The binder, a nanobody, covered a surface of the plasmid stabilization system protein ParE from Acetobacteraceae that comprises the N-terminal strand and neighbouring helices, where hydrophobic side chains lie among charged ones. All structures and binding outcomes described here were computed, and none was measured.

Target sequence: MRLVWAPTAIRHLREAGGFIAQDNPDAADALIARIAETADSLALFPTSGRAAADGRRILSVPRTPFRLVYQLEGGIILILAVWHGARAWPFDPR

Starting nanobody sequence: DVQLVESGGGLVHPGGSLRLSCAASGRTASIQMTGWFRQAPGKDREFVAAITRRRGSTYYADSVQGRFTISRDNDKNSVYLQMNSLKPEDTAVYYCAAGLVANVIFETDVFDYWGRGTQVTVSS

In silico complex, binder last:
């Protein structure tokens, strides 16, 4: 399947990396890479995230507090958000 | 912080070939896609080609498909654009760009880092 990042999700990734980079640039680079690699795995395993409301799916990024919010649409995996798991977002079904 | 440096531009006759190089340095571990854009005078910057880090998937604009080949050398942190069968319409400044995500939508705002560009001129 083809992986598409929505502009909002790219902004979330940049913000997550940018916050950490102020104090620890190497950790920021590692976080960004791990989030992006986790998203890339969905091309092989598109249903690995759990089902959530409104046809969305949620995949935890291993060894980080971040989650990917995505949906599957006609051969496309659409990454909608990169979201910190400690925050209460309306689309996280906890 | 990432620096991208292009090289290999120049003047060539129609039908000729050039090979562009983009060397990446700095904090490159987070880069997931590297590509090429070009900008002719008076026009918007347009997508040319991209290659993904993990899968090595390649993407091309319709105008260059079959004539240009993007490739990479991970050991040298470098990406190359082999440009064959060059046409006057290929005349532009060519920019290397790198992004934090492997996306199949190639708008300029998807890419996080940009080189200064290298001039390619195809003229009789």

Residues are numbered sequentially along each chain, not by an antibody scheme. In the starting model, CDR1 lay near the target's Asp26 and Asp29, CDR2 faced its Glu37 and Asp40, and CDR3 ran from the strand to its Arg14. Each variant was made from the best design so far, initially the starting nanobody.

F111Q, in CDR3, was predicted to bind worse than the starting design. Both phenylalanine and glutamine only grazed the target's Arg14, but the nearby binder residue Asp109 lost its backbone hydrogen bond to that arginine. The aromatic ring may have supported the shape of the loop. The mutation was dropped.

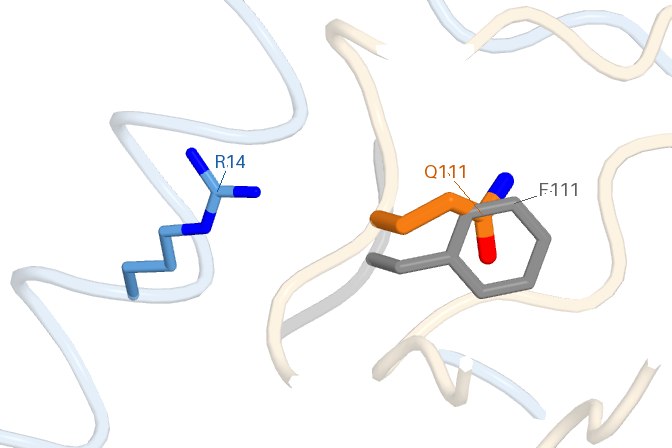
F111Q beside the target's Arg14, with the old side chain in gray, the new one in orange and target residues in blue. Only one of the repeated predictions is pictured each time, with dashes for its possible hydrogen bonds; the text counts only contacts that most of the models share.

L100I, also in CDR3, gave what was probably a better binder in the model. Leucine had contacted the target's Ile32, whereas isoleucine also reached Leu13 and Arg14. Branching closer to the backbone apparently suited this largely hydrophobic site between helices. The variant became the best design so far.

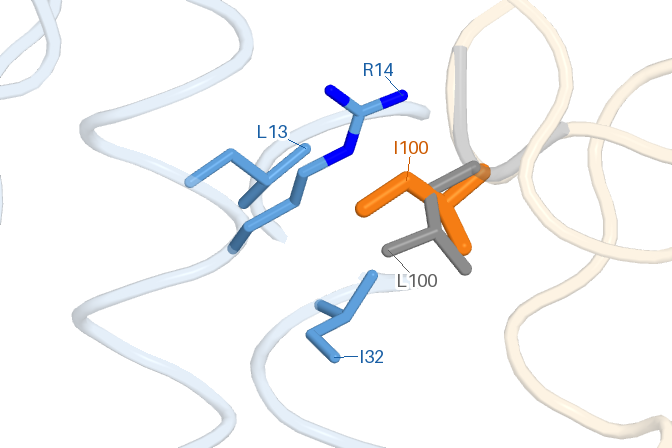
L100I with the target's Leu13, Arg14 and Ile32.

Against that design, R54F in CDR2 was predicted to tie on binding. Phenylalanine still rested against the target's Glu37 and Asp40, although it could not make arginine's hydrogen bond to the Glu37 backbone. Neither that bond nor the positive charge seemed essential. Arg54 was retained.

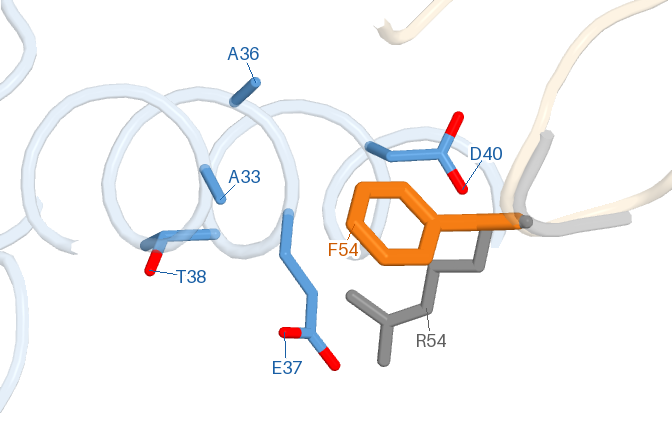
R54F with the target's Ala33, Ala36, Glu37, Thr38 and Asp40.

I100P was modelled as binding more loosely than the best design so far. Proline kept the contact with the target's Leu13 but gave up Arg14 and Ile32. Its compact ring probably could not span the site and may have constrained CDR3, so Ile100 stayed.

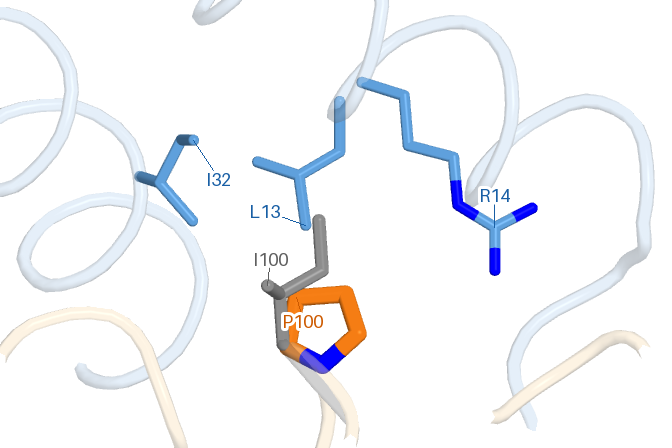
I100P with the target's Leu13, Arg14 and Ile32.

R55N, in CDR2, also lowered predicted binding. Arginine had formed a salt bridge with the target's Asp40 and a hydrogen bond to its backbone, while asparagine made no lasting contact with the target. The shorter side chain apparently lacked the reach, and it was not adopted.

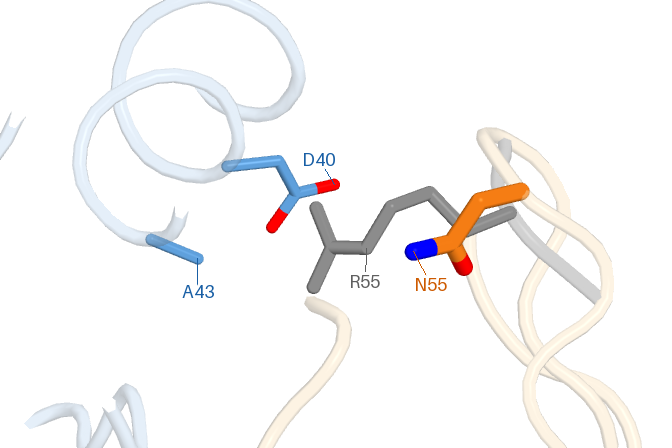
R55N with the target's Asp40 and Ala43.

I105V, in CDR3, was probably a neutral change according to the calculation. Isoleucine had lain against Val4 on the target's strand, and the smaller valine only brushed it. A snug fit there seemed to matter little. Ile105 was kept.

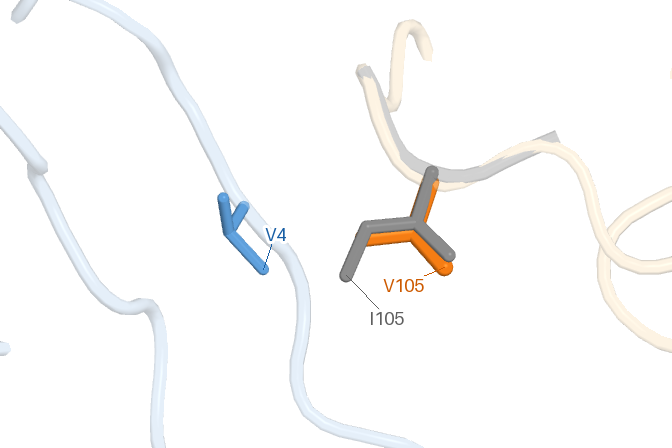
I105V with the target's Val4.

Q32M, in CDR1, was predicted to outperform the best design so far. Glutamine had contacted the target's Ala36, and methionine extended this to Glu37 and Asp40. The flexible, nonpolar side chain plausibly fitted the alanine and the hydrocarbon portions of the acidic residues. The binder's Ala29 and Ser30 also gained hydrogen bonds to the target's Asp29, although its Arg27 lost a salt bridge there. The mutation was carried forward with L100I.

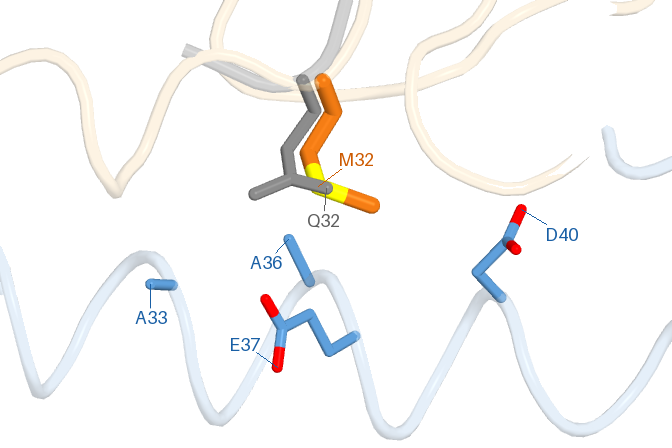
Q32M with the target's Ala33, Ala36, Glu37 and Asp40.

V104A, in CDR3, was expected to bind more tightly than that double mutant. Valine had only skimmed the target's Arg2, Leu3 and Val4. Alanine settled against Arg2, hydrogen-bonded to it through its own backbone, and formed a backbone-to-backbone hydrogen bond with Leu3. A smaller side chain probably let the loop approach the strand more easily. The best design so far now carried Q32M+L100I+V104A.

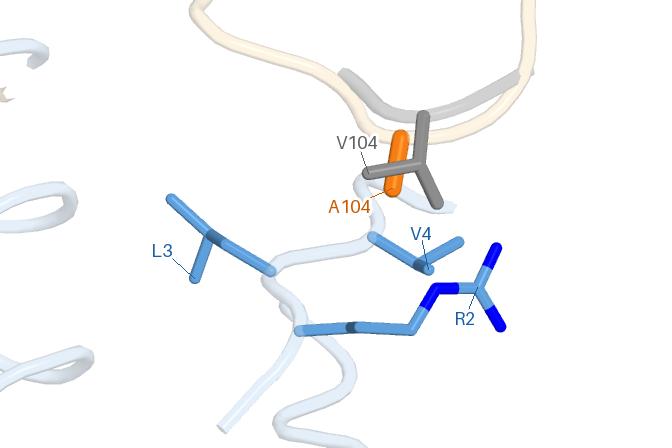
V104A with the target's Arg2, Leu3 and Val4.

T28N, in CDR1, was computed to be equivalent to this design. Threonine and asparagine each made only marginal contact with the target's Asp29, consistent with a peripheral position that accepts either small polar residue. Thr28 remained.

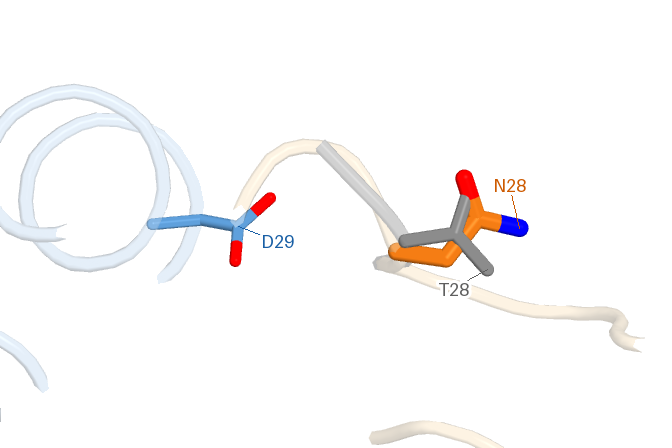
T28N with the target's Asp29.

I100P, tried again in the triple mutant, gave a far worse predicted binder. Proline again contacted the target's Leu13 but not Arg14 or Ile32. The backbone hydrogen bonds from the binder's Ala29 and Ser30 to the target's Asp29 also disappeared, suggesting that the disturbance extended to CDR1. The mutation was discarded.

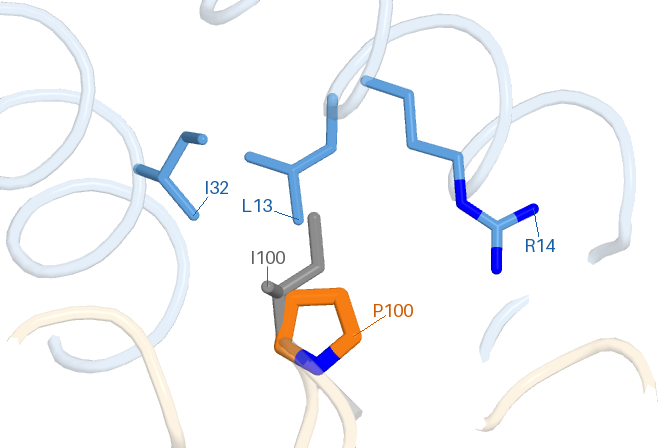
I100P in the triple mutant, with the target's Leu13, Arg14 and Ile32.

Against the best design so far, V101Q in CDR3 lost on predicted binding. Glutamine preserved valine's contacts with the target's Trp5 and Ile10 and added Leu13, but the binder's Ala29 and Ser30 lost their hydrogen bonds to the target's Asp29. A longer, polar side chain in this hydrophobic site may have shifted the nanobody. Val101 was retained.

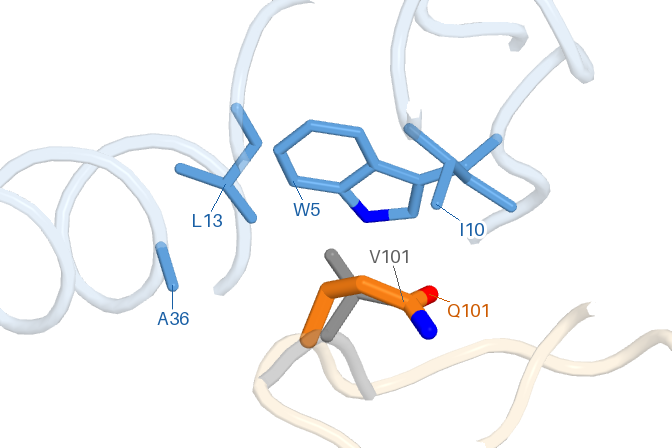
V101Q with the target's Trp5, Ile10, Leu13 and Ala36.

N103S, in CDR3, was probably indistinguishable from the best design so far in modelled binding. Like asparagine, serine lay against the target's Trp5 and hydrogen-bonded to its backbone. A hydroxyl evidently could stand in for the amide, but with no clear gain, Asn103 stayed.

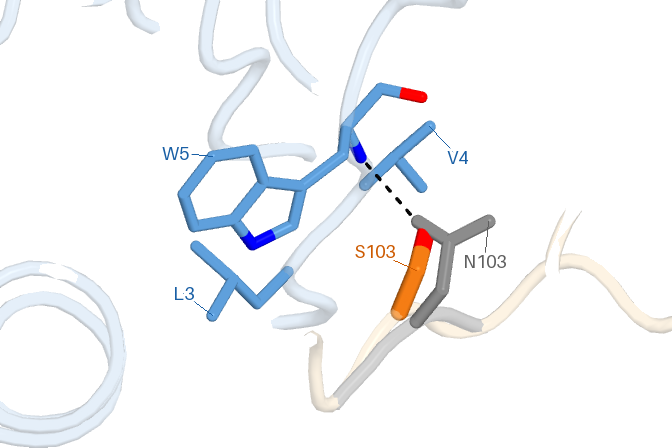
N103S with the target's Leu3, Val4 and Trp5.

V101S was predicted to bind far worse. Serine kept the contact with the target's Trp5 but lost Ile10, and the CDR1 backbone hydrogen bonds to the target's Asp29 were lost too. It was probably too small and polar to replace valine in this site, and it was rejected.

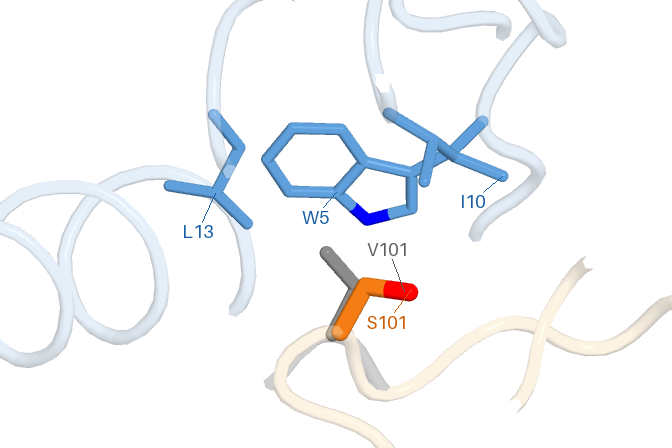
V101S with the target's Trp5, Ile10 and Leu13.

R55G was probably a worse binder by the same calculation. Arginine had formed a salt bridge with the target's Asp40 and contacted Ala43, whereas glycine had no persistent contact. The binder's Met32 also lost contact with Asp40. As with asparagine, the likely fault was a failure to reach the helix, and Arg55 was kept.

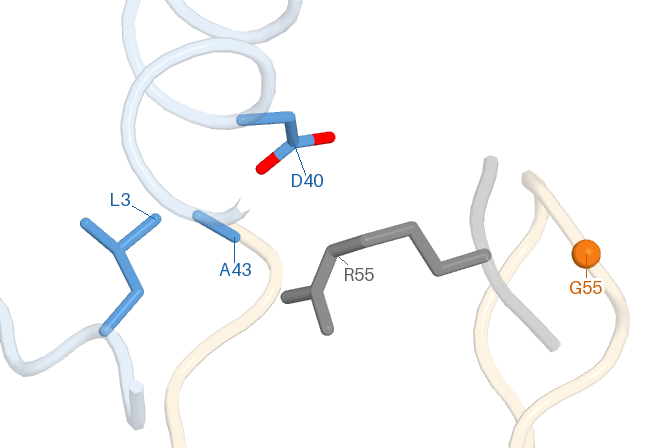
R55G with the target's Leu3, Asp40 and Ala43.

S30W, in CDR1, fell behind the best design so far in predicted binding. Tryptophan still hydrogen-bonded to the target's Asp29, kept Ile32 and reached Gly17, but it lost the Ala33 contact and the backbone hydrogen bond to Asp29. The binder's Arg27 also lost its salt bridge with the target's Asp26 and its contact with Pro25. The bulky ring probably displaced the loop, and Ser30 remained.

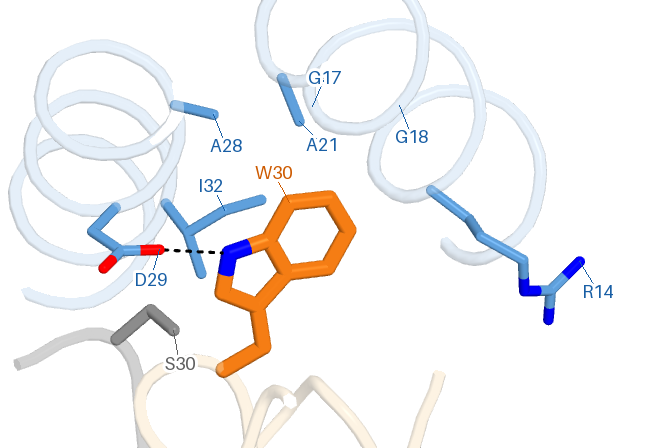
S30W with the target's Arg14, Gly17, Gly18, Ala21, Ala28, Asp29 and Ile32.

N103P was modelled as binding far more loosely. Proline lost asparagine's hydrogen bond to the backbone of the target's Trp5 and only grazed Val4, Trp5 and Ile10. The CDR1 backbone bonds to the target's Asp29 were also absent. Unlike serine, proline cannot donate a hydrogen bond, and its rigidity may have distorted the loop. It was not carried forward.

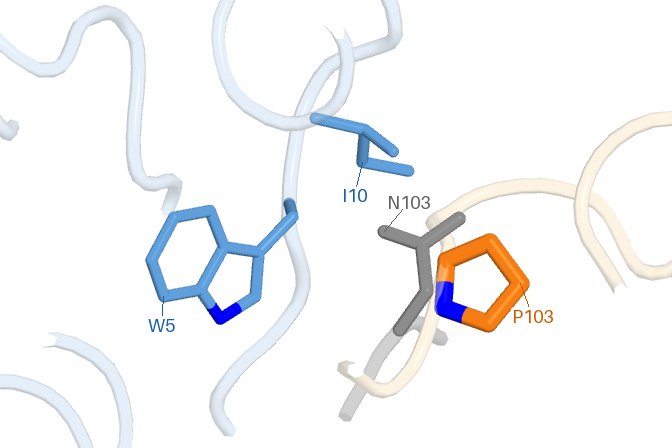
N103P with the target's Trp5 and Ile10, the old binder overlaid on the new pose.

V101L was computed to be far worse than the best design so far. Leucine kept the target's Trp5 and Ile10 and added Leu13, yet the CDR1 backbone bonds to the target's Asp29 were again lost. Taken with glutamine and serine, this suggested that the site required valine's size and shape, and that hydrophobicity alone was insufficient. Val101 stayed.

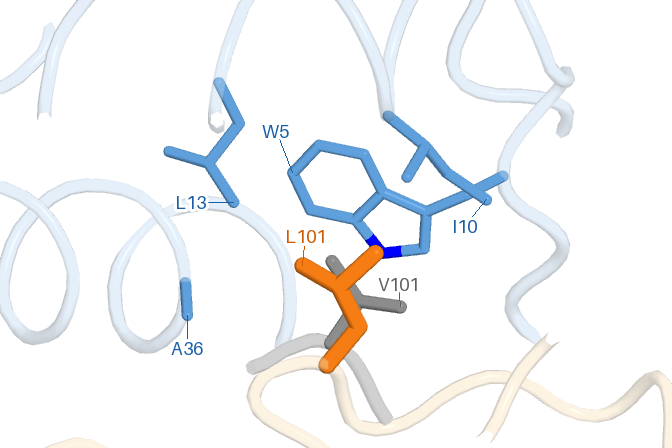
V101L with the target's Trp5, Ile10, Leu13 and Ala36.

R55W was predicted to be a roughly neutral change. Tryptophan gave up the salt bridge with the target's Asp40 but hydrogen-bonded to its backbone, kept Ala43 and added Leu44. A large uncharged residue could apparently substitute for arginine where asparagine and glycine could not. Arg55 was retained.

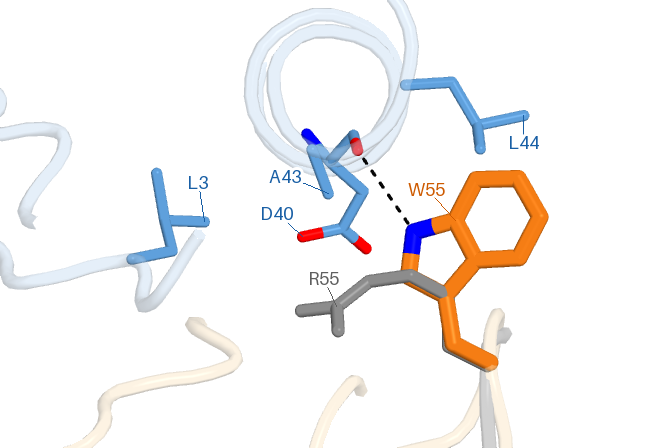
R55W with the target's Leu3, Asp40, Ala43 and Leu44.

The best design overall carried Q32M+L100I+V104A. It was predicted to bind far better than the starting nanobody, and its interface was modelled with confidence.

Final nanobody sequence: DVQLVESGGGLVHPGGSLRLSCAASGRTASIMMTGWFRQAPGKDREFVAAITRRRGSTYYADSVQGRFTISRDNDKNSVYLQMNSLKPEDTAVYYCAAGIVANAIFETDVFDYWGRGTQVTVSS

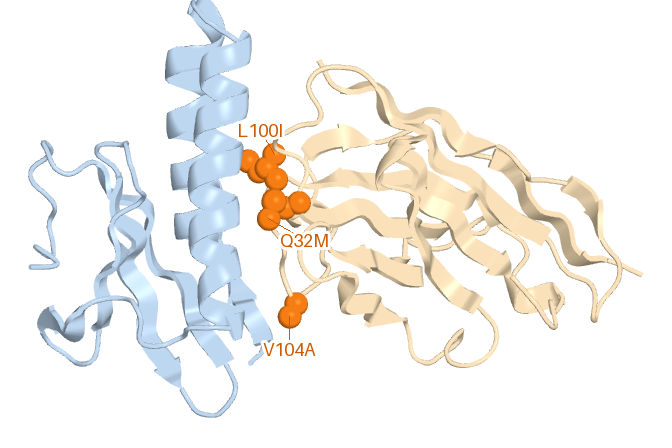
The final complex, with the target in pale blue, the binder in pale orange and side chains that differ from the start as orange spheres.

For this target, the predictions favored a closely fitted CDR3, with isoleucine at binder position 100 spanning the target's Leu13, Arg14 and Ile32, and valine at 101 against Trp5 and Ile10. Along the strand, they favored a small hydrogen-bonding residue at 103 for the Trp5 backbone and alanine at 104 beside Arg2 and Leu3. On the acidic side, they favored serine at 30 next to the target's Asp29, methionine at 32 over Ala36, and a side chain at 55 large enough to reach Asp40, whether arginine or tryptophan. The binder's Arg27 and Asp112 formed salt bridges with the target's Asp26 and Arg14, respectively, but were never varied. Binder positions 28, 54 and 105 tolerated the substitutions tried. The predictions disfavored proline at 100 or 103, a larger or polar residue at 101, tryptophan at 30, a short residue at 55, and glutamine in place of Phe111.